The target is DUF4926 domain-containing protein, from bacteria; the sequence shown may be one domain of it.

Target sequence: MTPNLLDVVVLNCDLPAHGLRRGDLGAVVDAPGPGAIVVEFVAASGRTQALVTLAPADVRAVADDDLVAVRSAAPKAS
Starting binder sequence: DRVIEVTEELLEMGTRMGRQLFGEGRRFRILSVRMVLKEDRTVEVTMTVRMGGRERRYVRVFELDESDEAILKDEEKFSRRIAFKMLLHIALQ

A model of the two together, with the target as the first chain:
């Protein structure tokens, strides 16, 4: 149902305003209420790529058989 | 400098996350975490883990942006965000 705090999740949809795509990996860092989770996406440098409030349906739990791939993020507008 | 409060619950959640990231099942465990907020908008994280049967100590300094700073007054939320950064850093080593 609702993912737990610090669950590793995979984005189910593109979020181009954030430079994110379906398949990007993030972590649930907050659950402020029913139907809302806050997911952090982080670049390899440790820089926060995005902190996004999403519905649980917008992500799925990472699976044991998932391949973790590296993707270069598009530059974000300042 | 300010030491950020890190709870046992964070260690438990971070251990679960690390097991997802490292694929080692129950061999990964966080033993301790220290987070020190610096006045130059950075946080120094020291994390000691047991992984592959050995204790390992990692230290990393992360720069904070406005989204990180916006939640500093909620140390539980802040520490969860920083723990993910640190565990991802370790996974990439």
């Amino acid at each position: 149902m609702t993912p737990n705090l610090l669950d590793v999740v995979v984005l189910n949809c593109d979020l181009p305003a954030h430079g994110l795509r379906r398949g990007d990996l993030g972590a649930v860092v907050d659950a402020p209420g029913p139907g809302a989770i806050v997911v952090e996406f982080v670049a390899a440098s440790g820089r926060t790529q995005a902190l996004v409030t999403l519905a649980p349906a917008d992500v799925r739990a990472v699976a044991d058989d998932d391949l973790v791939a590296v993707r270069s993020a598009a530059p974000k507008a300042s | 400098d300010r030491v950020i409060e890190v709870t046992e619950e964070l260690l438990e959640m971070g251990t679960r996350m690390g097991r997802q990231l490292f694929g080692e099942g129950r061999r990964f465990r966080i033993l301790s975490v220290r987070m020190v907020l610096k006045e130059d908008r950075t946080v120094e994280v020291t994390m000691t883990v047991r992984m592959g049967g050995r204790e390992r100590r990692y230290v990393r300094v992360f720069e904070l942006d406005e989204s990180d700073e916006a939640i500093l007054k909620d140390e539980e939320k802040f520490s969860r965000r920083i723990a993910f950064k640190m565990l991802l850093h370790i996974a990439l080593q």

Every structure, contact and outcome below is computed, and no binding has been measured in the laboratory.

## Step 1: F62L with F84M

The baseline, meaning the best design so far, is at first the starting binder. Two substitutions are made in it together, F62L on strand 3 and F84M on helix 3, and the pair is strongly disfavored by the calculation. In the baseline, the binder's F62 lies against the target's G46, while its F84 fills a patch made of L25, G26, A27, E40 and V42. With L62 and M84 the model no longer settles on a trustworthy placement, so the new contacts cannot be read. Both substitutions remove an aromatic ring, which may be what costs the design, but the pair cannot show which loss matters more. The baseline stays as it is.

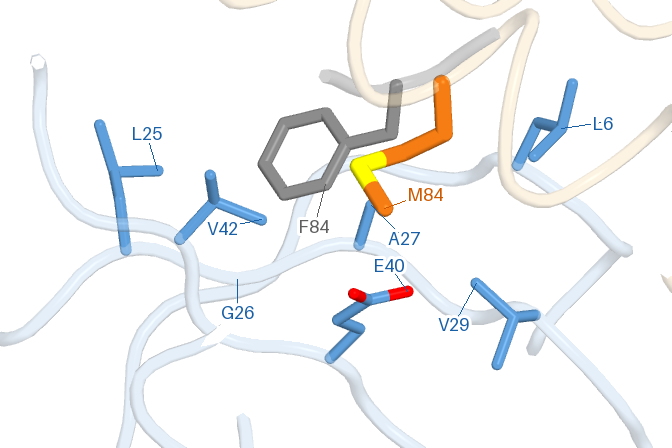
Close-up of F84M, with the old side chain in gray, the new one in orange and target residues including L25, G26, A27, E40 and V42 in blue. In every panel, a dashed line is a polar contact in that particular model; the discussion ignores those that don't recur across predictions.

## Step 2: Q20P with S67N

This step joins Q20P on helix 1 to S67N on helix 2. The double substitution is predicted to be severely damaging. In the baseline, the side chain of Q20 hydrogen-bonds to the backbone of the target's V8 and rests on V8 and V62. P20 still touches both residues but has no side-chain group to make that bond. N67 gains contact with the target's T48, which S67 hardly reaches, and the binder's D65 now bonds to T48 as well. Elsewhere, M17 leaves V8, K77 no longer rests on D30, and R80 loses its salt bridge with D30. Proline fits poorly inside a helix, a likely reason for the wider disturbance, though S67N is not tested apart from it. The baseline is unchanged.

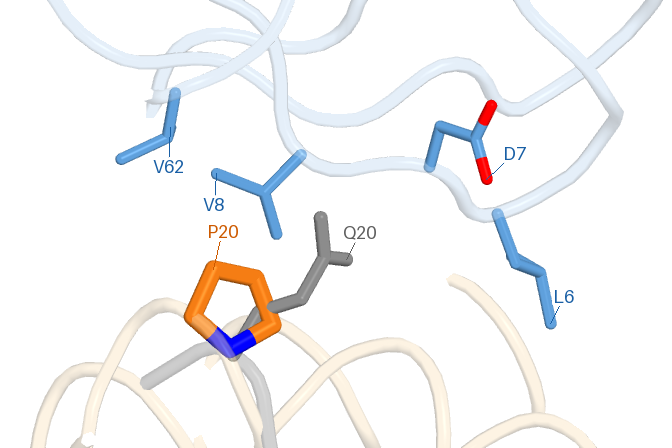
Close-up of Q20P, with the target's L6, D7, V8 and V62 drawn.

## Step 3: R16D

With the single substitution R16D on helix 1, the design is less likely to bind, by the model. R16 does two jobs in the baseline: its side chain hydrogen-bonds to the backbone of the target's L5, and its positive charge pairs with D7. D16 holds no lasting contact with the target. The binder's Q20 also loses V62, and R80 loses its salt bridge with D30. The simplest inference is one of charge, since the change places a negative side chain where the target already presents a negative D7. R16 stays in the baseline.

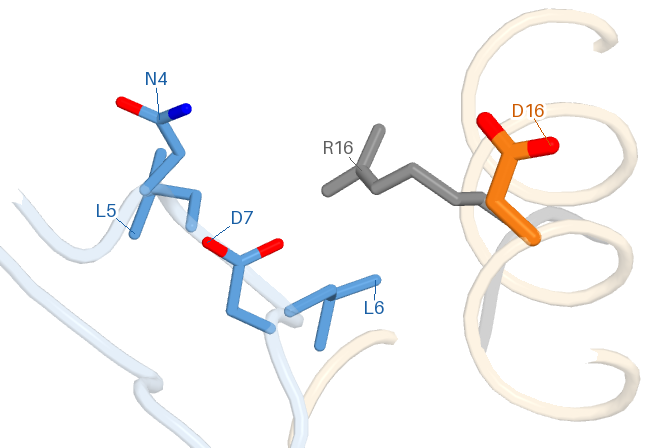
Close-up of R16D, with the target's N4, L5, L6 and D7 drawn.

## Step 4: R80F

Next comes R80F, on helix 3, and it is expected to make a weaker binder. The baseline's R80 combines three kinds of contact: it lies against the target's L5 and L6, its side chain hydrogen-bonds to the backbone of V29, and it forms a salt bridge with D30. F80 keeps the contact with the two leucines and loses both polar ones. Around it, Q20 lets go of V62 and F84 of L25. Phenylalanine is greasy and uncharged, so it probably cannot make up for what arginine offers D30. R80 is retained.

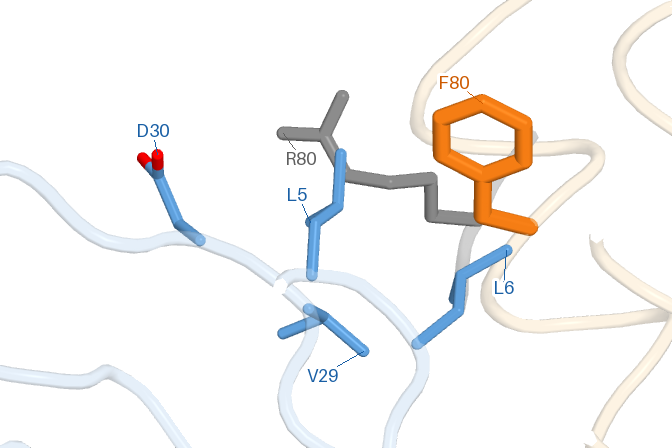
Close-up of R80F, with the target's L5, L6, V29 and D30 drawn.

## Step 5: R80K

The same position now receives a lysine. R80K is predicted to diminish binding, even though the positive charge is kept. K80 touches the target's L6 but not L5, and neither the hydrogen bond to the backbone of V29 nor the salt bridge with D30 survives. The binder's D65 gains a hydrogen bond to the backbone of T48, while Q20 loses V62, K77 loses D30 and F84 loses L25. Lysine has a single charged amine where arginine has a broader group with several hydrogen-bond donors, so charge alone seems not to be enough here. The baseline keeps R80.

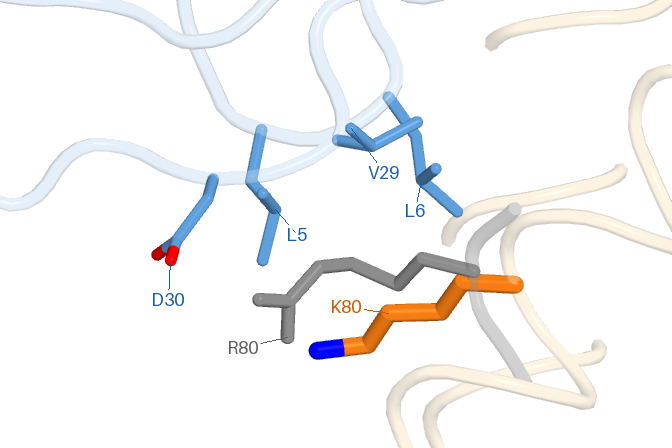
Close-up of R80K, with the target's L5, L6, V29 and D30 drawn.

## Step 6: M13Q

On helix 1, M13Q is disfavored by the calculation. M13 sits against two greasy target residues, L5 and L6, and Q13 keeps only L6. The binder's R80 also loses its salt bridge with D30, and F84 its contact with L25. Glutamine is close to methionine in size but polar, so a plausible reading is that it suits this leucine surface less well. The substitution is not carried forward.

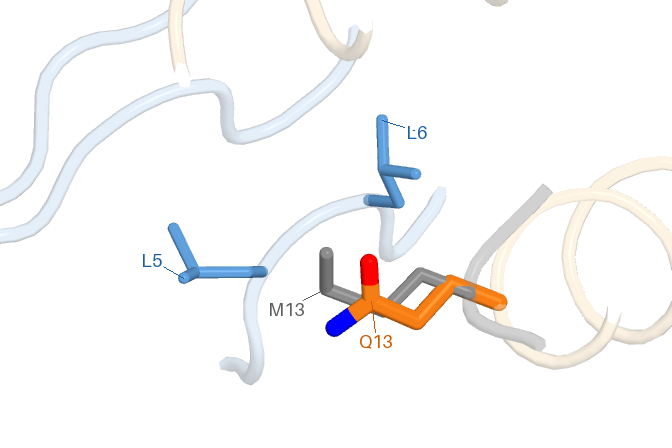
Close-up of M13Q, with the target's L5 and L6 drawn.

## Step 7: M13V with D68Y

Two substitutions enter together, M13V on helix 1 and D68Y on helix 2. The calculation disfavors the combination by a wide margin. V13 stays greasy but reaches only the target's L6, where M13 touches L5 and L6. D68 sits near the target's E40, negative beside negative; Y68 removes that clash of charge but makes no steady contact of its own. The binder's Q20 loses V62, and R80 loses both L5 and its hydrogen bond to the backbone of V29. Valine is shorter than methionine, which may explain the lost reach to L5. How the damage divides between the two substitutions remains unknown, and the baseline stands.

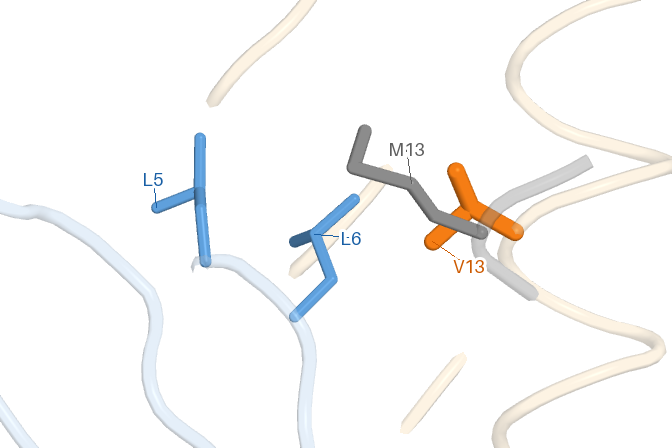
Close-up of M13V, with the target's L5 and L6 drawn.

## Step 8: R16W

Position 16 on helix 1 is changed again, this time by R16W, which is predicted to be badly damaging. W16 lies against the target's L6 and hydrogen-bonds to D7, but the salt bridge with D7 and the bond to the backbone of L5 are gone. Q20 shifts to bond with the backbone of L6 and to touch D7. In exchange, M13 loses L5, M17 loses V8 and K77 loses D30. Tryptophan is bulky and uncharged, so it may be crowding its neighbors while leaving D7's charge unanswered. R16 remains in the baseline.

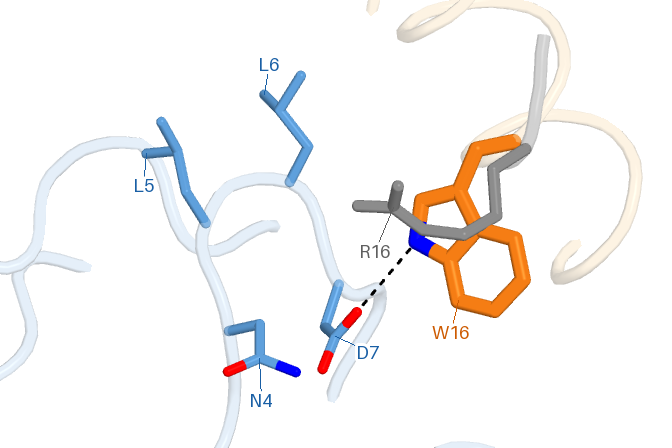
Close-up of R16W, with the target's N4, L5, L6 and D7 drawn.

## Step 9: F84W

F84W, on helix 3, stands alone in this step. It is predicted to boost binding, and W84 becomes part of the baseline. F84 touches the target's L25, G26, A27, E40 and V42. W84 gives up L25, keeps the other four, and adds a side-chain hydrogen bond to the backbone of E40. A likely reason is that tryptophan offers a large aromatic surface and also a polar N–H, where phenylalanine has only the greasy ring.

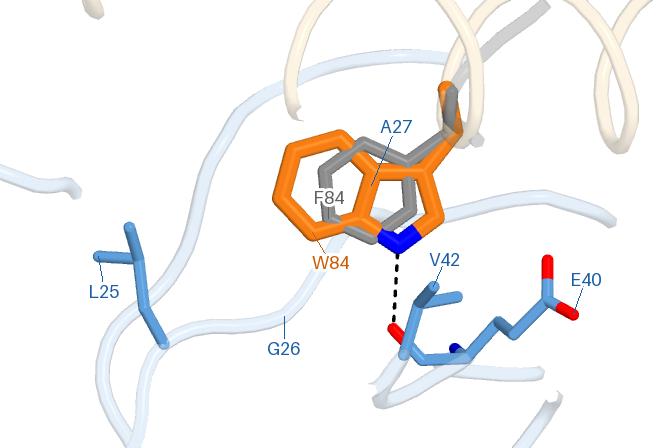
Close-up of F84W, with the target's L25, G26, A27, E40 and V42 drawn.

## Step 10: E24D

In the loop after helix 1, E24D is predicted to be tolerated, with no real change from the baseline. Neither E24 nor D24 makes a steady contact with the target. The two side chains carry the same negative charge and differ only in length, which fits the flat outcome. The baseline keeps E24.

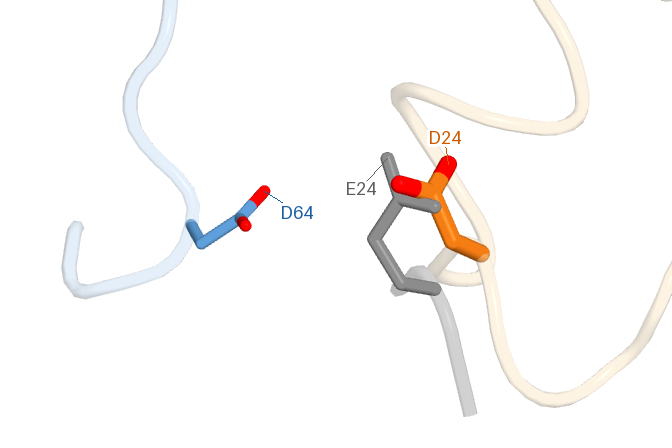
Close-up of E24D, with the target's D64 drawn.

## Step 11: A83V

A83V, on helix 3, leaves the predicted binding about where it was. A83 only grazes the target's L6, and V83 has no steady contact at all. The binder's Q20 loses its touch on V62, apparently at little cost. The extra bulk of valine finds nothing to hold on the target, which may be why it brings no gain. A83 stays.

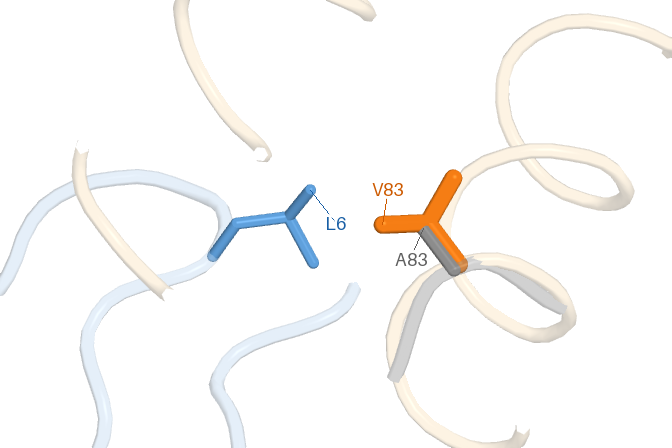
Close-up of A83V, with the target's L6 drawn.

## Step 12: K77N

With K77N on helix 3, the design is expected to be a weaker binder than the baseline. K77 rests on the target's D30 and forms a salt bridge with it; N77 does neither. The binder's R60 gains a hydrogen bond to the backbone of A44, but Q20 loses V62, and R80 loses both its bond to the backbone of V29 and its salt bridge with D30. Asparagine is shorter than lysine and uncharged, so it probably cannot reach or pair with D30. K77 is kept.

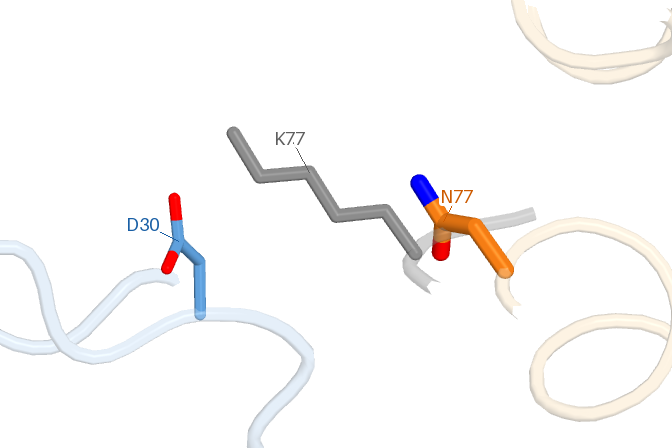
Close-up of K77N, with the target's D30 drawn.

## Step 13: R16Y

A third replacement at position 16, R16Y, is tolerated in the prediction, level with the baseline. Y16 touches the target's L6 and hydrogen-bonds to D7, much as W16 does in step 8, and it too lacks arginine's salt bridge and its bond to the backbone of L5. Q20 gains a bond to the backbone of L6 and contact with D7 but leaves V62; R60 gains a bond to the backbone of A44; M13 loses L5 and M17 loses V8. Tyrosine is smaller than tryptophan, which may make it easier to accommodate, but the contacts alone do not separate the two clearly. The baseline keeps R16.

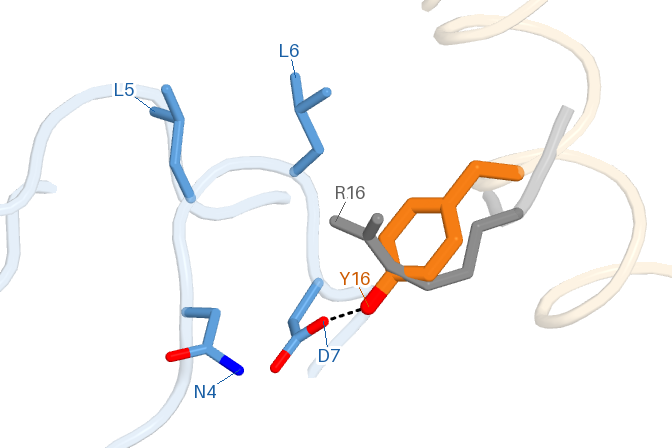
Close-up of R16Y, with the target's N4, L5, L6 and D7 drawn.

## Step 14: Q20R with K77L

Here Q20R on helix 1 is paired with K77L on helix 3. By the model, the pair is more likely to bind than the baseline, and both substitutions are carried forward. R20 trades the hydrogen bond to the backbone of V8 for one to the backbone of V62, and adds a salt bridge with the target's D64. L77 gives up the salt bridge with D30 but lies against V29 and D30. The new pairing of opposite charges at D64 is a reasonable source of the gain, yet the two changes arrive together and neither can claim it alone.

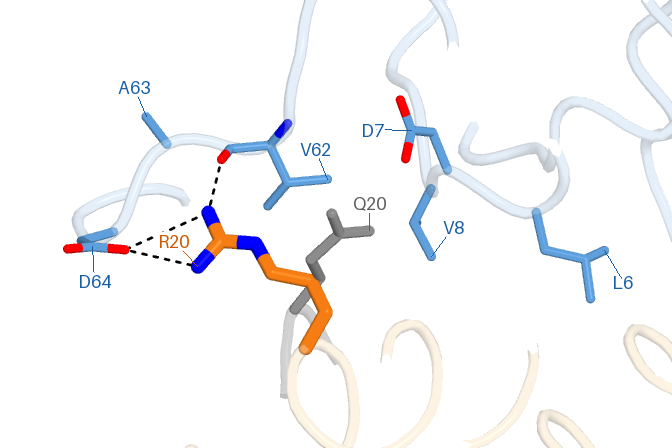
Close-up of Q20R, with the target's L6, D7, V8, V62, A63 and D64 drawn.

## Step 15: I71S

I71S, on helix 2, is predicted to be advantageous, and S71 joins the baseline. Neither I71 nor S71 has a steady contact with the target, and no other contact is seen to change. The interface therefore does not explain this result. Serine is smaller and more polar than isoleucine, but how that helps is left open.

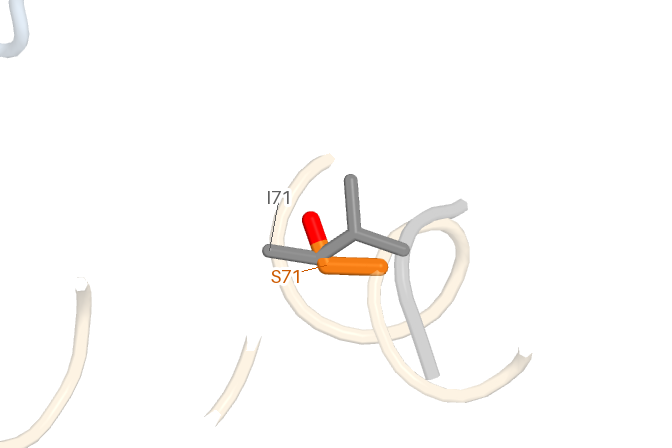
Close-up of I71S, with no target residue near enough to be drawn.

## Step 16: M13Q

The substitution of step 6 returns in the updated baseline, which now carries R20, S71, L77 and W84. This time M13Q is neither favored nor disfavored to any real degree. Q13 touches both L5 and L6, just as M13 does, whereas in step 6 it keeps only L6. Holding on to both leucines may be why the polar side chain is now accepted. M13 stays, as the change brings no gain.

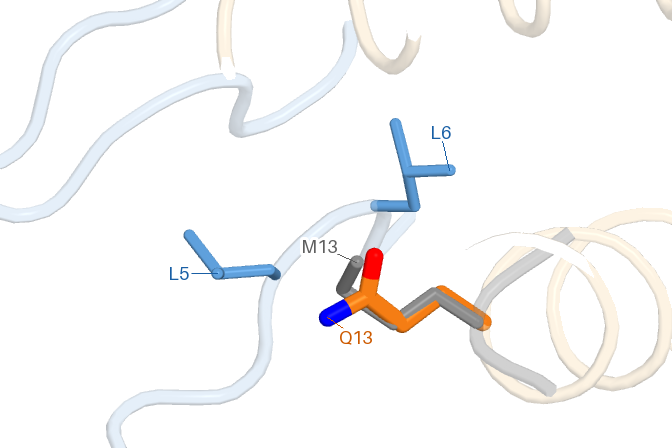
Close-up of M13Q, with the target's L5 and L6 drawn.

## Step 17: R60L

On strand 3, R60L is predicted to make little difference to binding. The side chain of R60 hydrogen-bonds to the backbone of the target's S45; L60 cannot, and has no steady contact of its own. The binder's F62 also lets go of G46. As the prediction barely moves, these contacts at the edge of the interface probably contribute little. The baseline keeps R60.

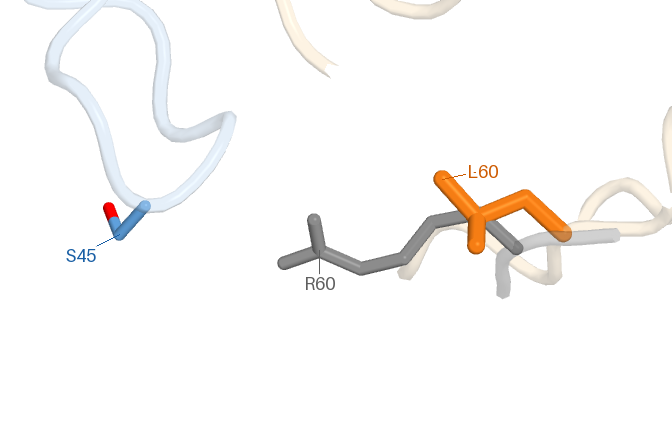
Close-up of R60L, with the target's S45 drawn.

## The final design

The best design is the baseline after step 15, with Q20R, I71S, K77L and F84W. It is predicted to be a far stronger binder than the starting design, and the model places its interface with confidence.

Final binder sequence: DRVIEVTEELLEMGTRMGRRLFGEGRRFRILSVRMVLKEDRTVEVTMTVRMGGRERRYVRVFELDESDEASLKDEELFSRRIAWKMLLHIALQ

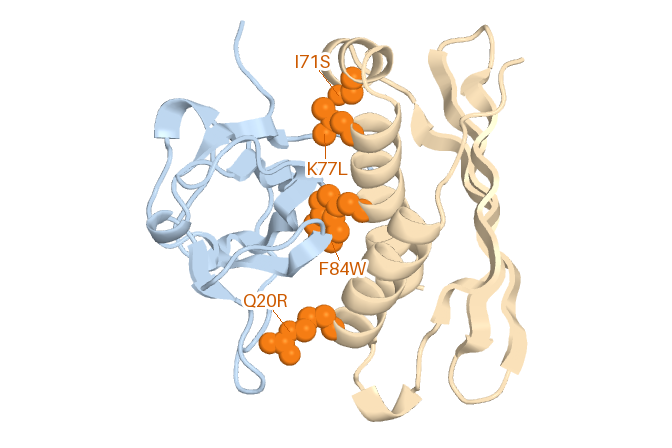
The whole final complex, with the target in pale blue, the binder in pale orange and the side chains that differ from the start as orange spheres.

## What this target wants from a binder

The predictions favor a binder that lays helices 1 and 3 across the target and matches its mix of greasy patches and acidic residues. Position 84 is the clearest case: a large aromatic side chain suits the patch around G26, A27, E40 and V42, and tryptophan is favored over phenylalanine. Methionine there looks poor, though it is seen only alongside F62L.

Position 80 calls for arginine, which serves L5, L6, the backbone of V29 and D30 at once; neither lysine nor phenylalanine replaces it. At position 16, arginine or tyrosine is acceptable beside D7, while aspartate and tryptophan are best avoided. Position 13 faces L5 and L6 and favors methionine. Glutamine there depends on the surrounding design, and valine looks doubtful, though it comes only with D68Y.

Arginine at 20, facing D64, and leucine at 77, against V29 and D30, are favored as a pair. Asparagine at 77 is disfavored, and proline at 20 is a poor prospect, with the caution that S67N accompanies it. R81 and K85 both form salt bridges with E40 in the starting and final designs; they are never varied, so keeping them is prudent rather than proven.

Positions 24, 60 and 83 tolerate the changes tried and seem to offer little leverage. The gain from serine at 71 is a reminder that a residue away from the interface can also shift the prediction, for reasons the contacts do not reveal.